The target is a PAS domain-containing protein from an Anaerolineae bacterium.

Target sequence: MTHKADLLTSFFDNADAVMYMKDGQGHFIMVNRRAAELAGLSQEELVGKTSYDLVPKDEADRVSAVDQKVRETRAPLNFKDKLTLPSGEVTLLDHKFPVSIDGYPNAIGGIAIVISE

Starting nanobody, both chains being numbered sequentially: QVQLQESGGGLVQPGGSLRLSCSASGSTSGIYSNGWYRQALGKQRELVANINRGGSTNYIDSVKGRFTISRDNAKNMVYLQMNSLKPEDTAVYFCNAFELDGDSFGYVRMYWGQGTQVTVSS

This is the structural model for those sequences.
């Protein structure tokens, strides 16, 4: 892999924002270091999980409904959320957006700023 | 606390036009987007057209160029103009409002009308 891939990985993992991608069924397919820290998991452990593995069902249902709206409209949105993670309660502003990537139909990405933790 | 009521469905010949209307009442200030969905017999409900708070619109490919969503914020009305109708457009059409809370974290609601039948047949 090239120098460009190393630069992107460094940017991704050193950002103080939560960054992630999900497949069309809500599985995390890429997460940065900050996302993993909030989840209380390693990046390897978090890939493949869904919101239902991380937060109570009612919160995961809400996240899934918002994610589905992004998929259906193919348009970004901002969502203010409060999540009960294993590591504690967090509030965040999540910018969710559609992603077009071969092999991952209906993928979405997100960048979230933690407001309180 | 949003109530939605559709009107304007009916029977129409192929190539014809219909205009669906959706009135919204109640506390509408938190509405982030409005949409029209449809459900054909034996199929899943699908998005047809969406308009967000800023006025940006999105359509599924099968209706692009034929259907137009619009909104009159002063009247709390959302419209779907359907032109060049085809038999495959036959479905129950549902108005939707998607509410995101501006001041409270973790608030989302989806509101649905009762549906209005659109039938396109010769």
């Amino acid at each position: 892999m090239t120098h460009k891939a190393d630069l992107l990985t460094s940017f991704f993992d050193n950002a103080d924002a939560v960054m992630y991608m999900k497949d069309g069924q809500g599985h995390f397919i890429m997460v940065n270091r900050r996302a993993a820290e909030l989840a209380g998991l390693s990046q390897e452990e978090l890939v493949g999980k869904t919101s239902y593995d991380l937060v109570p069902k009612d919160e995961a249902d809400r996240v899934s409904a918002v994610d589905q709206k992004v998929r259906e409209t193919r348009a970004p949105l901002n969502f203010k959320d409060k999540l009960t993670l294993p590591s504690g309660e967090v509030t965040l502003l999540d910018h969710k957006f559609p992603v077009s990537i071969d092999g991952y139909p209906n993928a979405i990405g997100g960048i979230a700023i933690v407001i309180s933790e | 606390q949003v109530q939605l009521q559709e009107s304007g469905g009916g029977l129409v010949q192929p190539g014809g036009s219909l205009r669906l209307s959706c009135s919204a009442s109640g506390s509408t200030s938190g509405i982030y987007s409005n949409g029209w969905y449809r459900q054909a017999l034996g199929k899943q409900r699908e998005l047809v057209a969406n308009i967000n708070r800023g006025g940006s619109t999105n359509y599924i490919d099968s209706v692009k160029g034929r259907f137009t969503i619009s909104r009159d914020n002063a009247k709390n009305m959302v419209y779907l103009q359907m032109n060049s109708l085809k038999p495959e457009d036959t479905a129950v059409y549902f108005c939707n409002a998607f509410e995101l809370d501006g001041d409270s974290f973790g608030y989302v609601r989806m509101y649905w009308g009762q549906g209005t039948q659109v039938t396109v047949s010769s």

All structures and binding outcomes here are computed, not measured.

Problem: The binder's S104, in CDR3, only grazes target K80. Which direction does predicted binding move with S to I at position 104?

Solution: Nowhere; it stays about flat, and the starting design remains the incumbent. Isoleucine also just brushes K80, so the extra hydrophobic bulk apparently finds little to rest on.

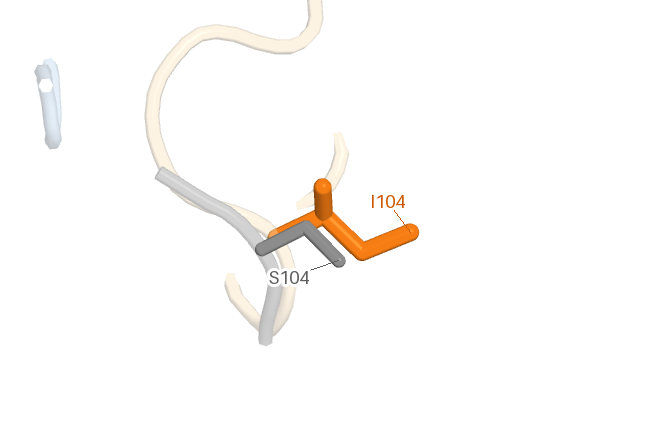
S to I at position 104, with no target residue near enough to draw; close-ups show old side chains gray, new ones orange and target residues blue. The close-ups each come from a single predicted structure, whose polar contacts are dashed; the text follows the consensus of the predictions, so the two can differ.

Problem: The binder's S33, in CDR1, lightly touches K69 on the target's helix. Characterise the predicted outcome of S to V at position 33.

Solution: Greatly impaired binding, with no reliable placement on the target. A branched, nonpolar side chain may sit poorly beside the lysine's charged tip.

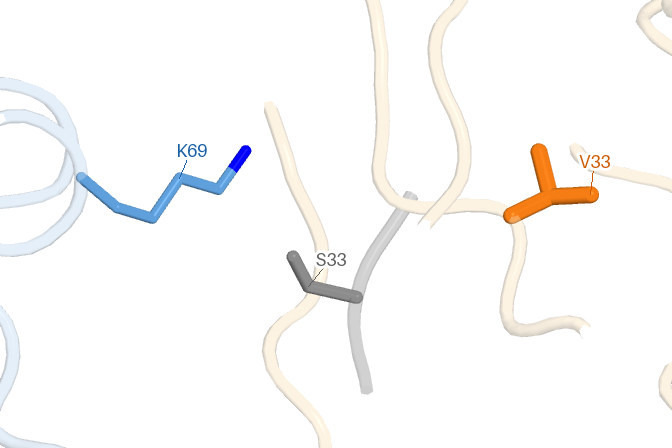
S to V at position 33, overlaid on the incumbent's pose, with target K69.

Problem: G102, in CDR3, hydrogen-bonds through its backbone to target K80. Indicate whether G to E at position 102 raises, lowers or preserves predicted binding.

Solution: Lowers it. The mutant's position on the target is uncertain, so no contacts explain the loss. Glutamate is not favored here as a lone mutation of the starting design.

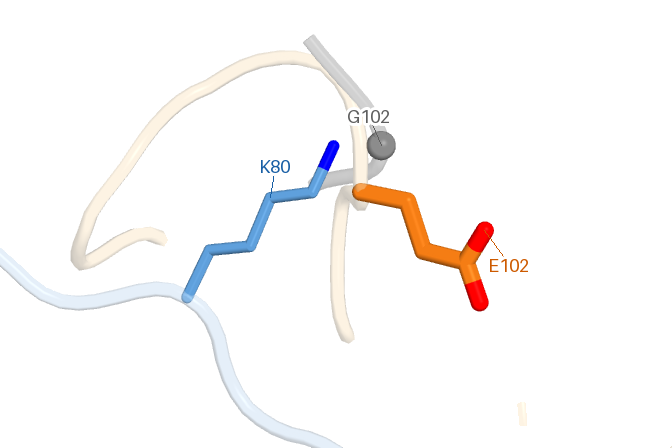
G to E at position 102, with target K80.

Problem: T28, in CDR1, has no lasting target contact. In CDR3, F105 rests on target K80, D81, T91 and I115, and V108 on R62, V66 and F79. Which way does predicted binding move with T to I at position 28, F to Y at 105 and V to P at 108?

Solution: Downward, without a dependable pose. Two of the mutations alter side chains that lie against the target, but this mutant cannot apportion the blame.

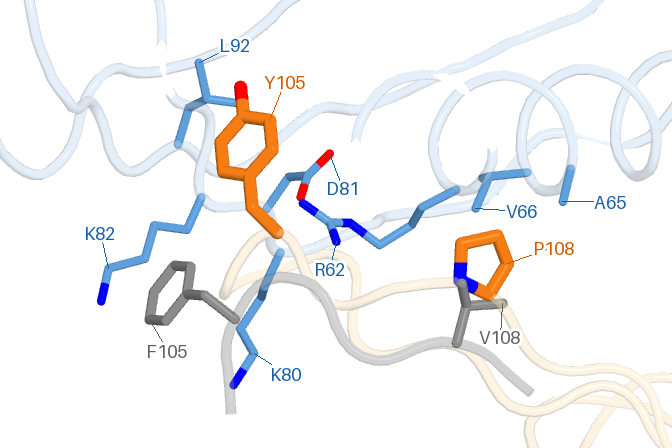
F to Y at 105 and V to P at 108, overlaid on the incumbent's pose, with target residues including R62, V66, K80 and D81.

Problem: F98, in CDR3, lies against V66 and K69 of the target's helix. Characterise the predicted outcome of F to Y at position 98.

Solution: Severely impaired binding, and no trustworthy pose. Tyrosine adds only a hydroxyl, which suggests a snug, nonpolar site with little room or hydrogen bonding to offer it.

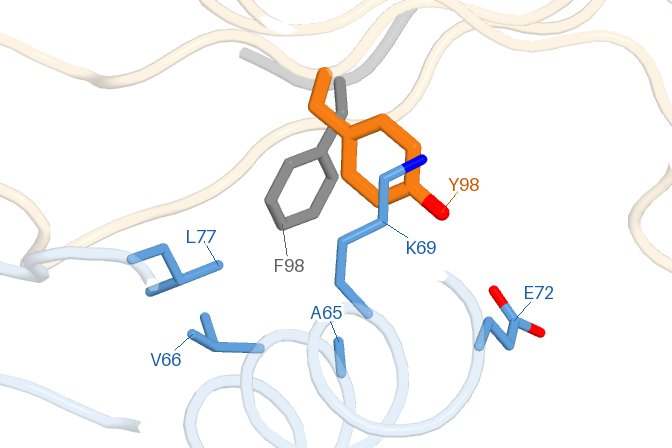
F to Y at position 98, overlaid on the incumbent's pose, with target A65, V66, K69, E72 and L77.

Problem: The backbone of G106, in CDR3, hydrogen-bonds to target R62 and to the backbone of K80. Does G to S at position 106 raise, lower or preserve predicted binding?

Solution: Lowers it sharply, leaving the placement uncertain. Meeting the target's strand backbone to backbone probably takes the close approach or unusual angles that glycine allows.

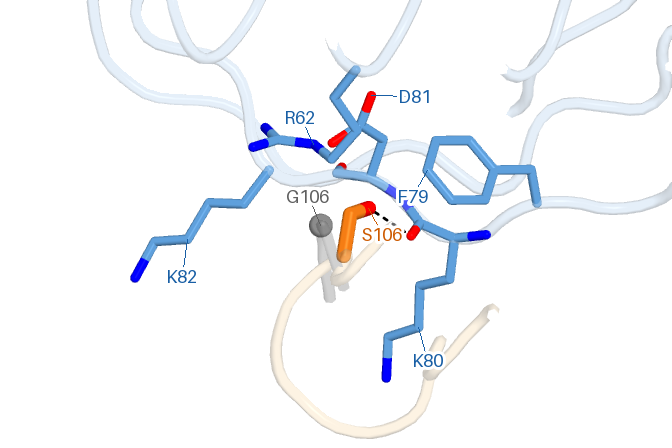
G to S at position 106, with target R62 and F79 through K82.

Problem: The binder's V108 sits on target R62, V66 and F79, bridging helix and strand. Which direction does predicted binding move with V to P at position 108 alone?

Solution: Far downward, with no settled pose. Proline removes a backbone NH and restricts the chain, which may distort CDR3 where it covers this largely hydrophobic patch.

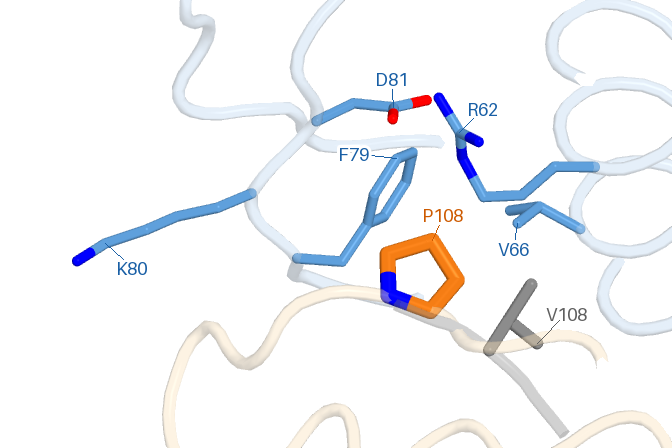
V to P at position 108, with target R62, V66, F79, K80 and D81.

Problem: Y32 in CDR1 rests on target L77, N58 in CDR2 touches T73 and hydrogen-bonds to its backbone, and L100 in CDR3 contacts F79. Characterise the predicted outcome of Y to M at position 32, N to H at 58 and L to Y at 100.

Solution: Greatly impaired binding. No reliable complex emerges, and with all three CDRs altered, no single mutation can be held responsible.

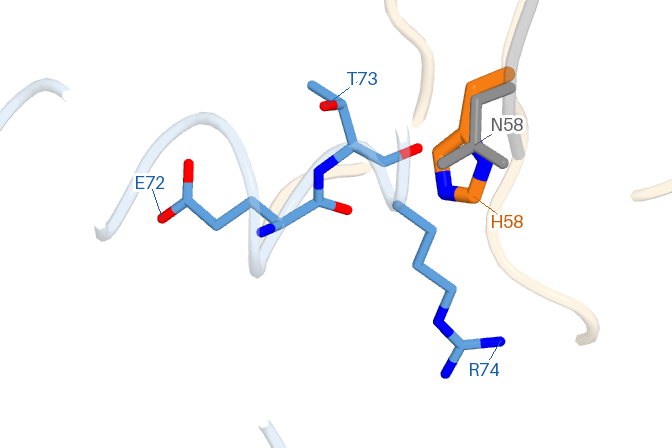
N to H at position 58, with target E72, T73 and R74.

Problem: The binder's N58 holds target T73, F98 covers V66 and K69, and Y107 in CDR3 skims R62 and F79. Indicate whether N to D at position 58, F to Y at 98 and Y to F at 107 raise, lower or preserve predicted binding.

Solution: They lower it steeply, and the pose is uncertain. Tyrosine at 98 is very costly alone and could account for this; the other mutations do not rescue it.

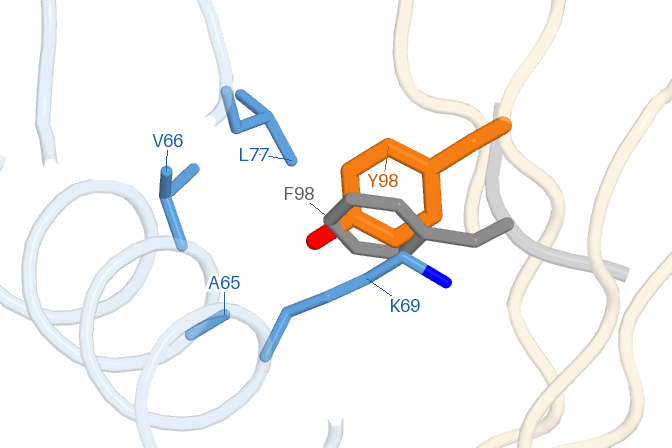
F to Y at position 98, with target A65, V66, K69 and L77.

Problem: The ring of the binder's F105 spans target K80, D81, T91 and I115. Which way does predicted binding move with F to T at position 105?

Solution: Downward, with no dependable placement. Threonine is smaller and polar, and this surface may prefer a fully nonpolar partner, such as one that can lie along K80's hydrocarbon stem.

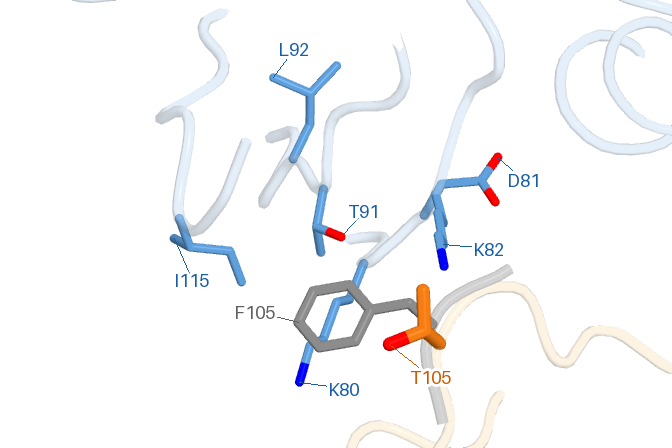
F to T at position 105, with target K80, D81, K82, T91, L92 and I115.

Problem: In CDR3, G102 bonds through its backbone to target K80, F105 covers K80, D81, T91 and I115, and M110 has no regular contact. Characterise the predicted outcome of G to E at position 102, F to V at 105 and M to D at 110.

Solution: Improved binding, and this mutant becomes the incumbent. D110 forms a salt bridge with target K69, V105 lies on K80, D81, K82 and T91, and E102 grazes N78 and K80. The binder's L100 gains L77, while N58 stops resting on T73 and G106 loses its bond to R62. Since E102 alone is unfavorable, the new charge pair or the valine plausibly helps, but neither is isolated.

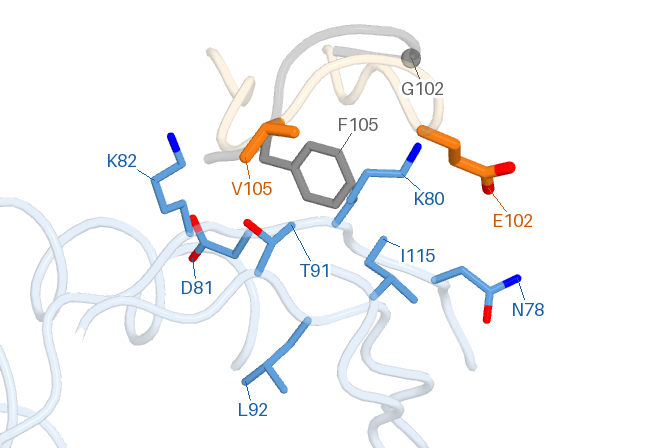
F to V at 105 and G to E at 102, with target residues including N78, K80, D81, K82 and T91.

Problem: The binder's L100 now contacts L77 and F79 on the target's strand. Does L to F at position 100 raise, lower or preserve predicted binding?

Solution: Lowers it. The ring keeps L77 but trades F79 for the polar N78, suggesting that it is too bulky to settle where leucine does.

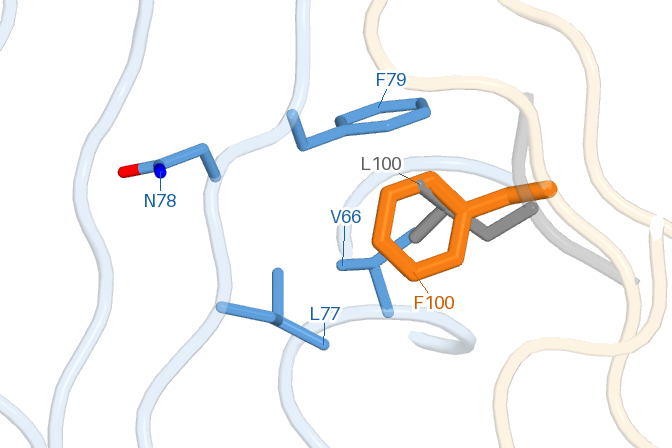
L to F at position 100, with target V66, L77, N78 and F79.

Problem: In CDR3, N96 hydrogen-bonds to target K69, S104 brushes K80, and V105 lies on K80 through K82 and T91. Which direction does predicted binding move with N to Y at position 96, S to E at 104 and V to I at 105?

Solution: Downward. Y96 keeps the bond and also leans on K69, while E104 and I105 match their predecessors' contacts. The binder's N52 gains a bond to the T73 backbone and E102 settles on N78, but Y37 no longer rests on E72, nor V108 on V66. Tyrosine may be prying the binder off the helix, though its effect is not isolated.

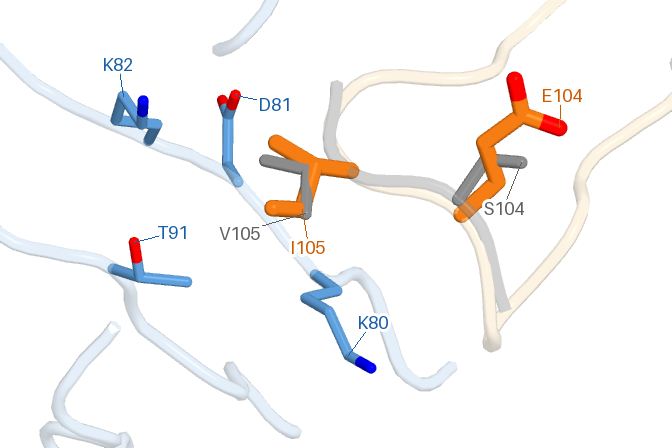
V to I at 105 and S to E at 104, with target K80, D81, K82 and T91.

Problem: G30, in CDR1, has no persistent contact, and D103 and S104, in CDR3, only skim target K80. Characterise the predicted outcome of G to N at position 30, D to N at 103 and S to I at 104.

Solution: Improved binding, giving a new incumbent. The mutated residues engage the target no more than before. Elsewhere, the binder's Y32 gains hydrogen bonds to T73 and the A75 backbone, E102 gains one to N78, and V105 leaves T91. The benefit seems indirect, perhaps through loop shape. I104 is about neutral in the starting design, and no mutation can be credited alone.

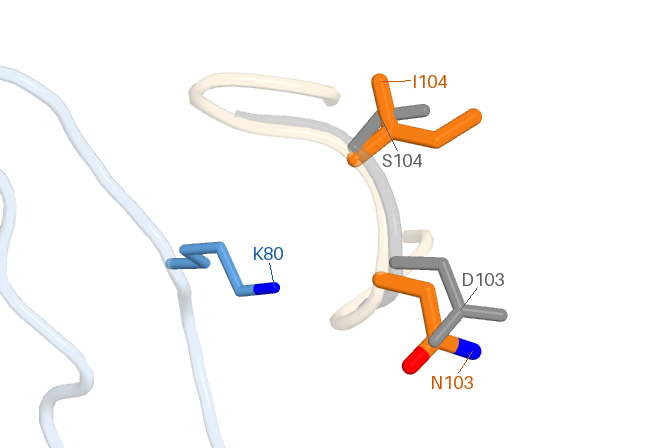
D to N at 103 and S to I at 104, with target K80.

Problem: The binder's Y32 now rests on target T73 and L77 and hydrogen-bonds to T73 and the backbones of A75 and P76. N96 bonds to K69, and Y107 grazes F79. Indicate whether Y to A at position 32, N to H at 96 and Y to N at 107 raise, lower or preserve predicted binding.

Solution: They lower it greatly, leaving no credible pose. Alanine can replace neither the ring nor the hydroxyl of Y32, a likely cause, although the other mutations may contribute.

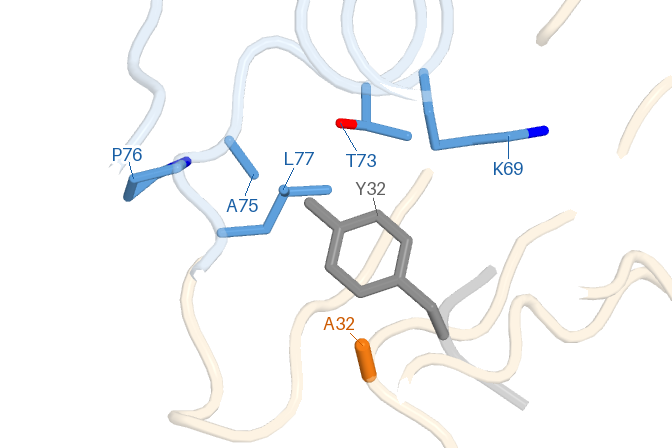
Y to A at position 32, with target K69, T73, A75, P76 and L77.

Problem: The binder's S33 brushes target K69 and T73, N50 in CDR2 rests on T73, and F98 covers V66 and K69. Which way does predicted binding move with S to D at position 33, N to R at 50 and F to Y at 98?

Solution: Far downward. D33 forms a salt bridge with K69 and touches T73, R50 lies on E72 and T73, and Y32 gains K69. However, Y98 loses V66, framework Y37 loses its hydrogen bonds to K69 and E72, and framework L47 leaves E72. The new charges may disturb that network, and Y98 is already suspect.

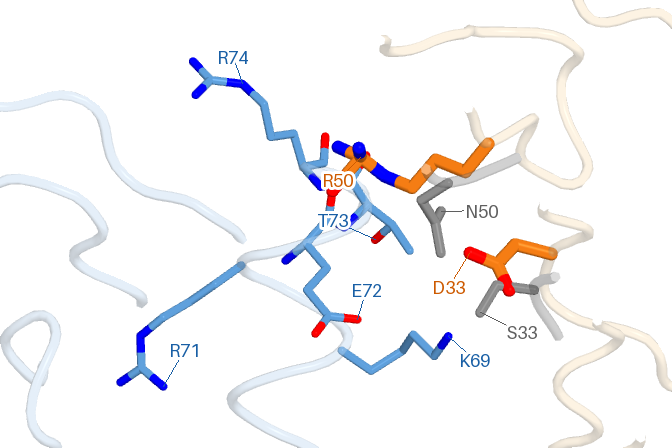
N to R at 50 and S to D at 33, with target K69 and R71 through R74.

Problem: The binder's L100 contacts target L77 and F79, Y107 skims F79, and V108 sits on R62, V66 and F79. Characterise the predicted outcome of L to Y at position 100, Y to L at 107 and V to P at 108.

Solution: Severely impaired binding, in a shifted pose. Y100 touches F79 and bonds to the K80 backbone, L107 meets D61 and R62, and P108 meets R62 and A65, leaving V66 and F79. The binder's L47 gains T73, and D110 regains a K69 salt bridge but nears the like-charged E72. Y32 loses its bonds to T73, A75 and P76. The result fits the separate losses with proline at 108 and a ring at 100.

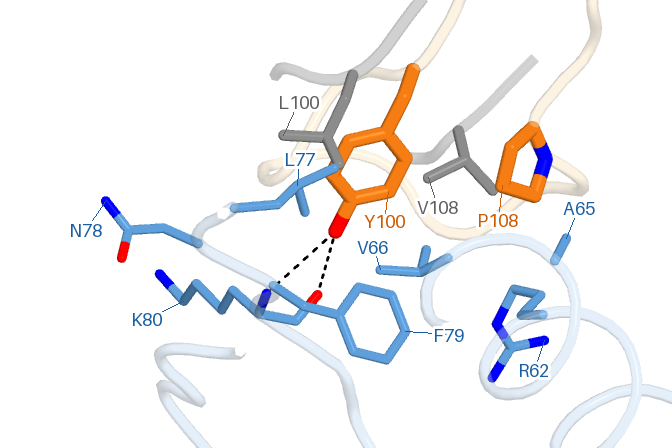
L to Y at 100 and V to P at 108, with target residues including R62, A65, V66, F79 and K80.

Problem: The binder's E102 rests against target N78 and hydrogen-bonds to it. Does E to H at position 102 raise, lower or preserve predicted binding?

Solution: Lowers it. Histidine keeps the contact but loses the bond. In this version of the loop, a carboxylate seems the better partner for the asparagine's amide.

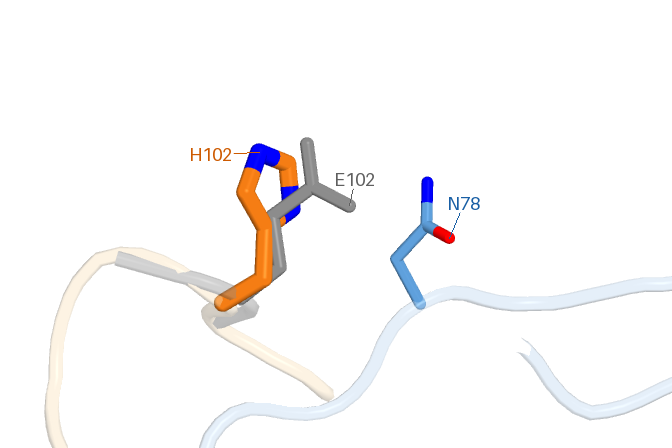
E to H at position 102, with target N78.

Problem: The binder's L100 lies on target L77 and F79. Which direction does predicted binding move with L to V at position 100?

Solution: Upward, and this mutant becomes the incumbent. V100 keeps only L77. The binder's Y32 gains contact with K69 but loses its bond to the P76 backbone, and N52 comes to rest on A75. A shorter side chain may let the neighboring loops sit closer, consistent with the losses in mutants carrying rings here.

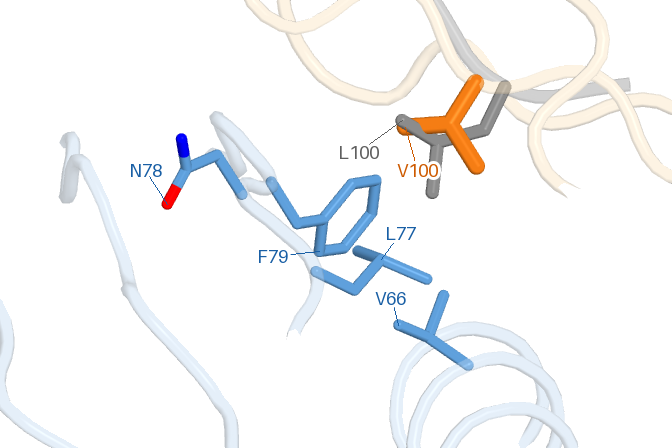
L to V at position 100, with target V66, L77, N78 and F79.

That mutant is the best overall, with a confidently modelled interface and far better predicted binding than the start. It carries N30, V100, E102, N103, I104, V105 and D110.

Final sequence: QVQLQESGGGLVQPGGSLRLSCSASGSTSNIYSNGWYRQALGKQRELVANINRGGSTNYIDSVKGRFTISRDNAKNMVYLQMNSLKPEDTAVYFCNAFEVDENIVGYVRDYWGQGTQVTVSS

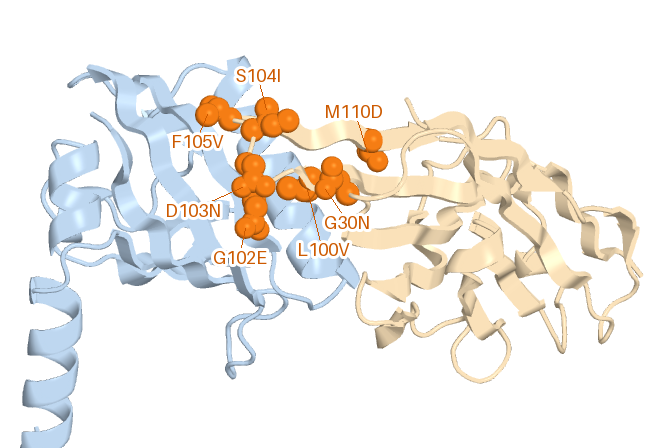
The final complex, with the target pale blue, the binder pale orange and side chains that differ from the start as orange spheres.

The predictions favor a binder that spans the target's helix and adjacent strand. On the helix, K69 and E72 take hydrogen bonds from the binder's Y37, with N96 also bonding to K69 and N50 to the E72 backbone. Nonpolar cover comes from L47 on E72, F98 on V66 and K69, and V108 on R62, V66 and F79. At the connecting loop, Y32 supplies both a ring and hydrogen bonding, while N52 and N58 rest on A75 and R74.

Along the strand, the favored choices are a compact hydrophobe at 100 against L77, glycine at 106 for backbone pairing with K80, and, alongside the other retained mutations, glutamate at 102 for N78 and valine at 105. D110 is retained, although its salt bridge is not a steady feature of the final interface.

The predictions disfavor valine at 33, tyrosine at 98, aromatic rings at 100, histidine at 102, threonine at 105, serine at 106 and proline at 108. They also warn against accepting a new salt bridge at the expense of existing hydrogen bonds and packing around K69, E72 and T73.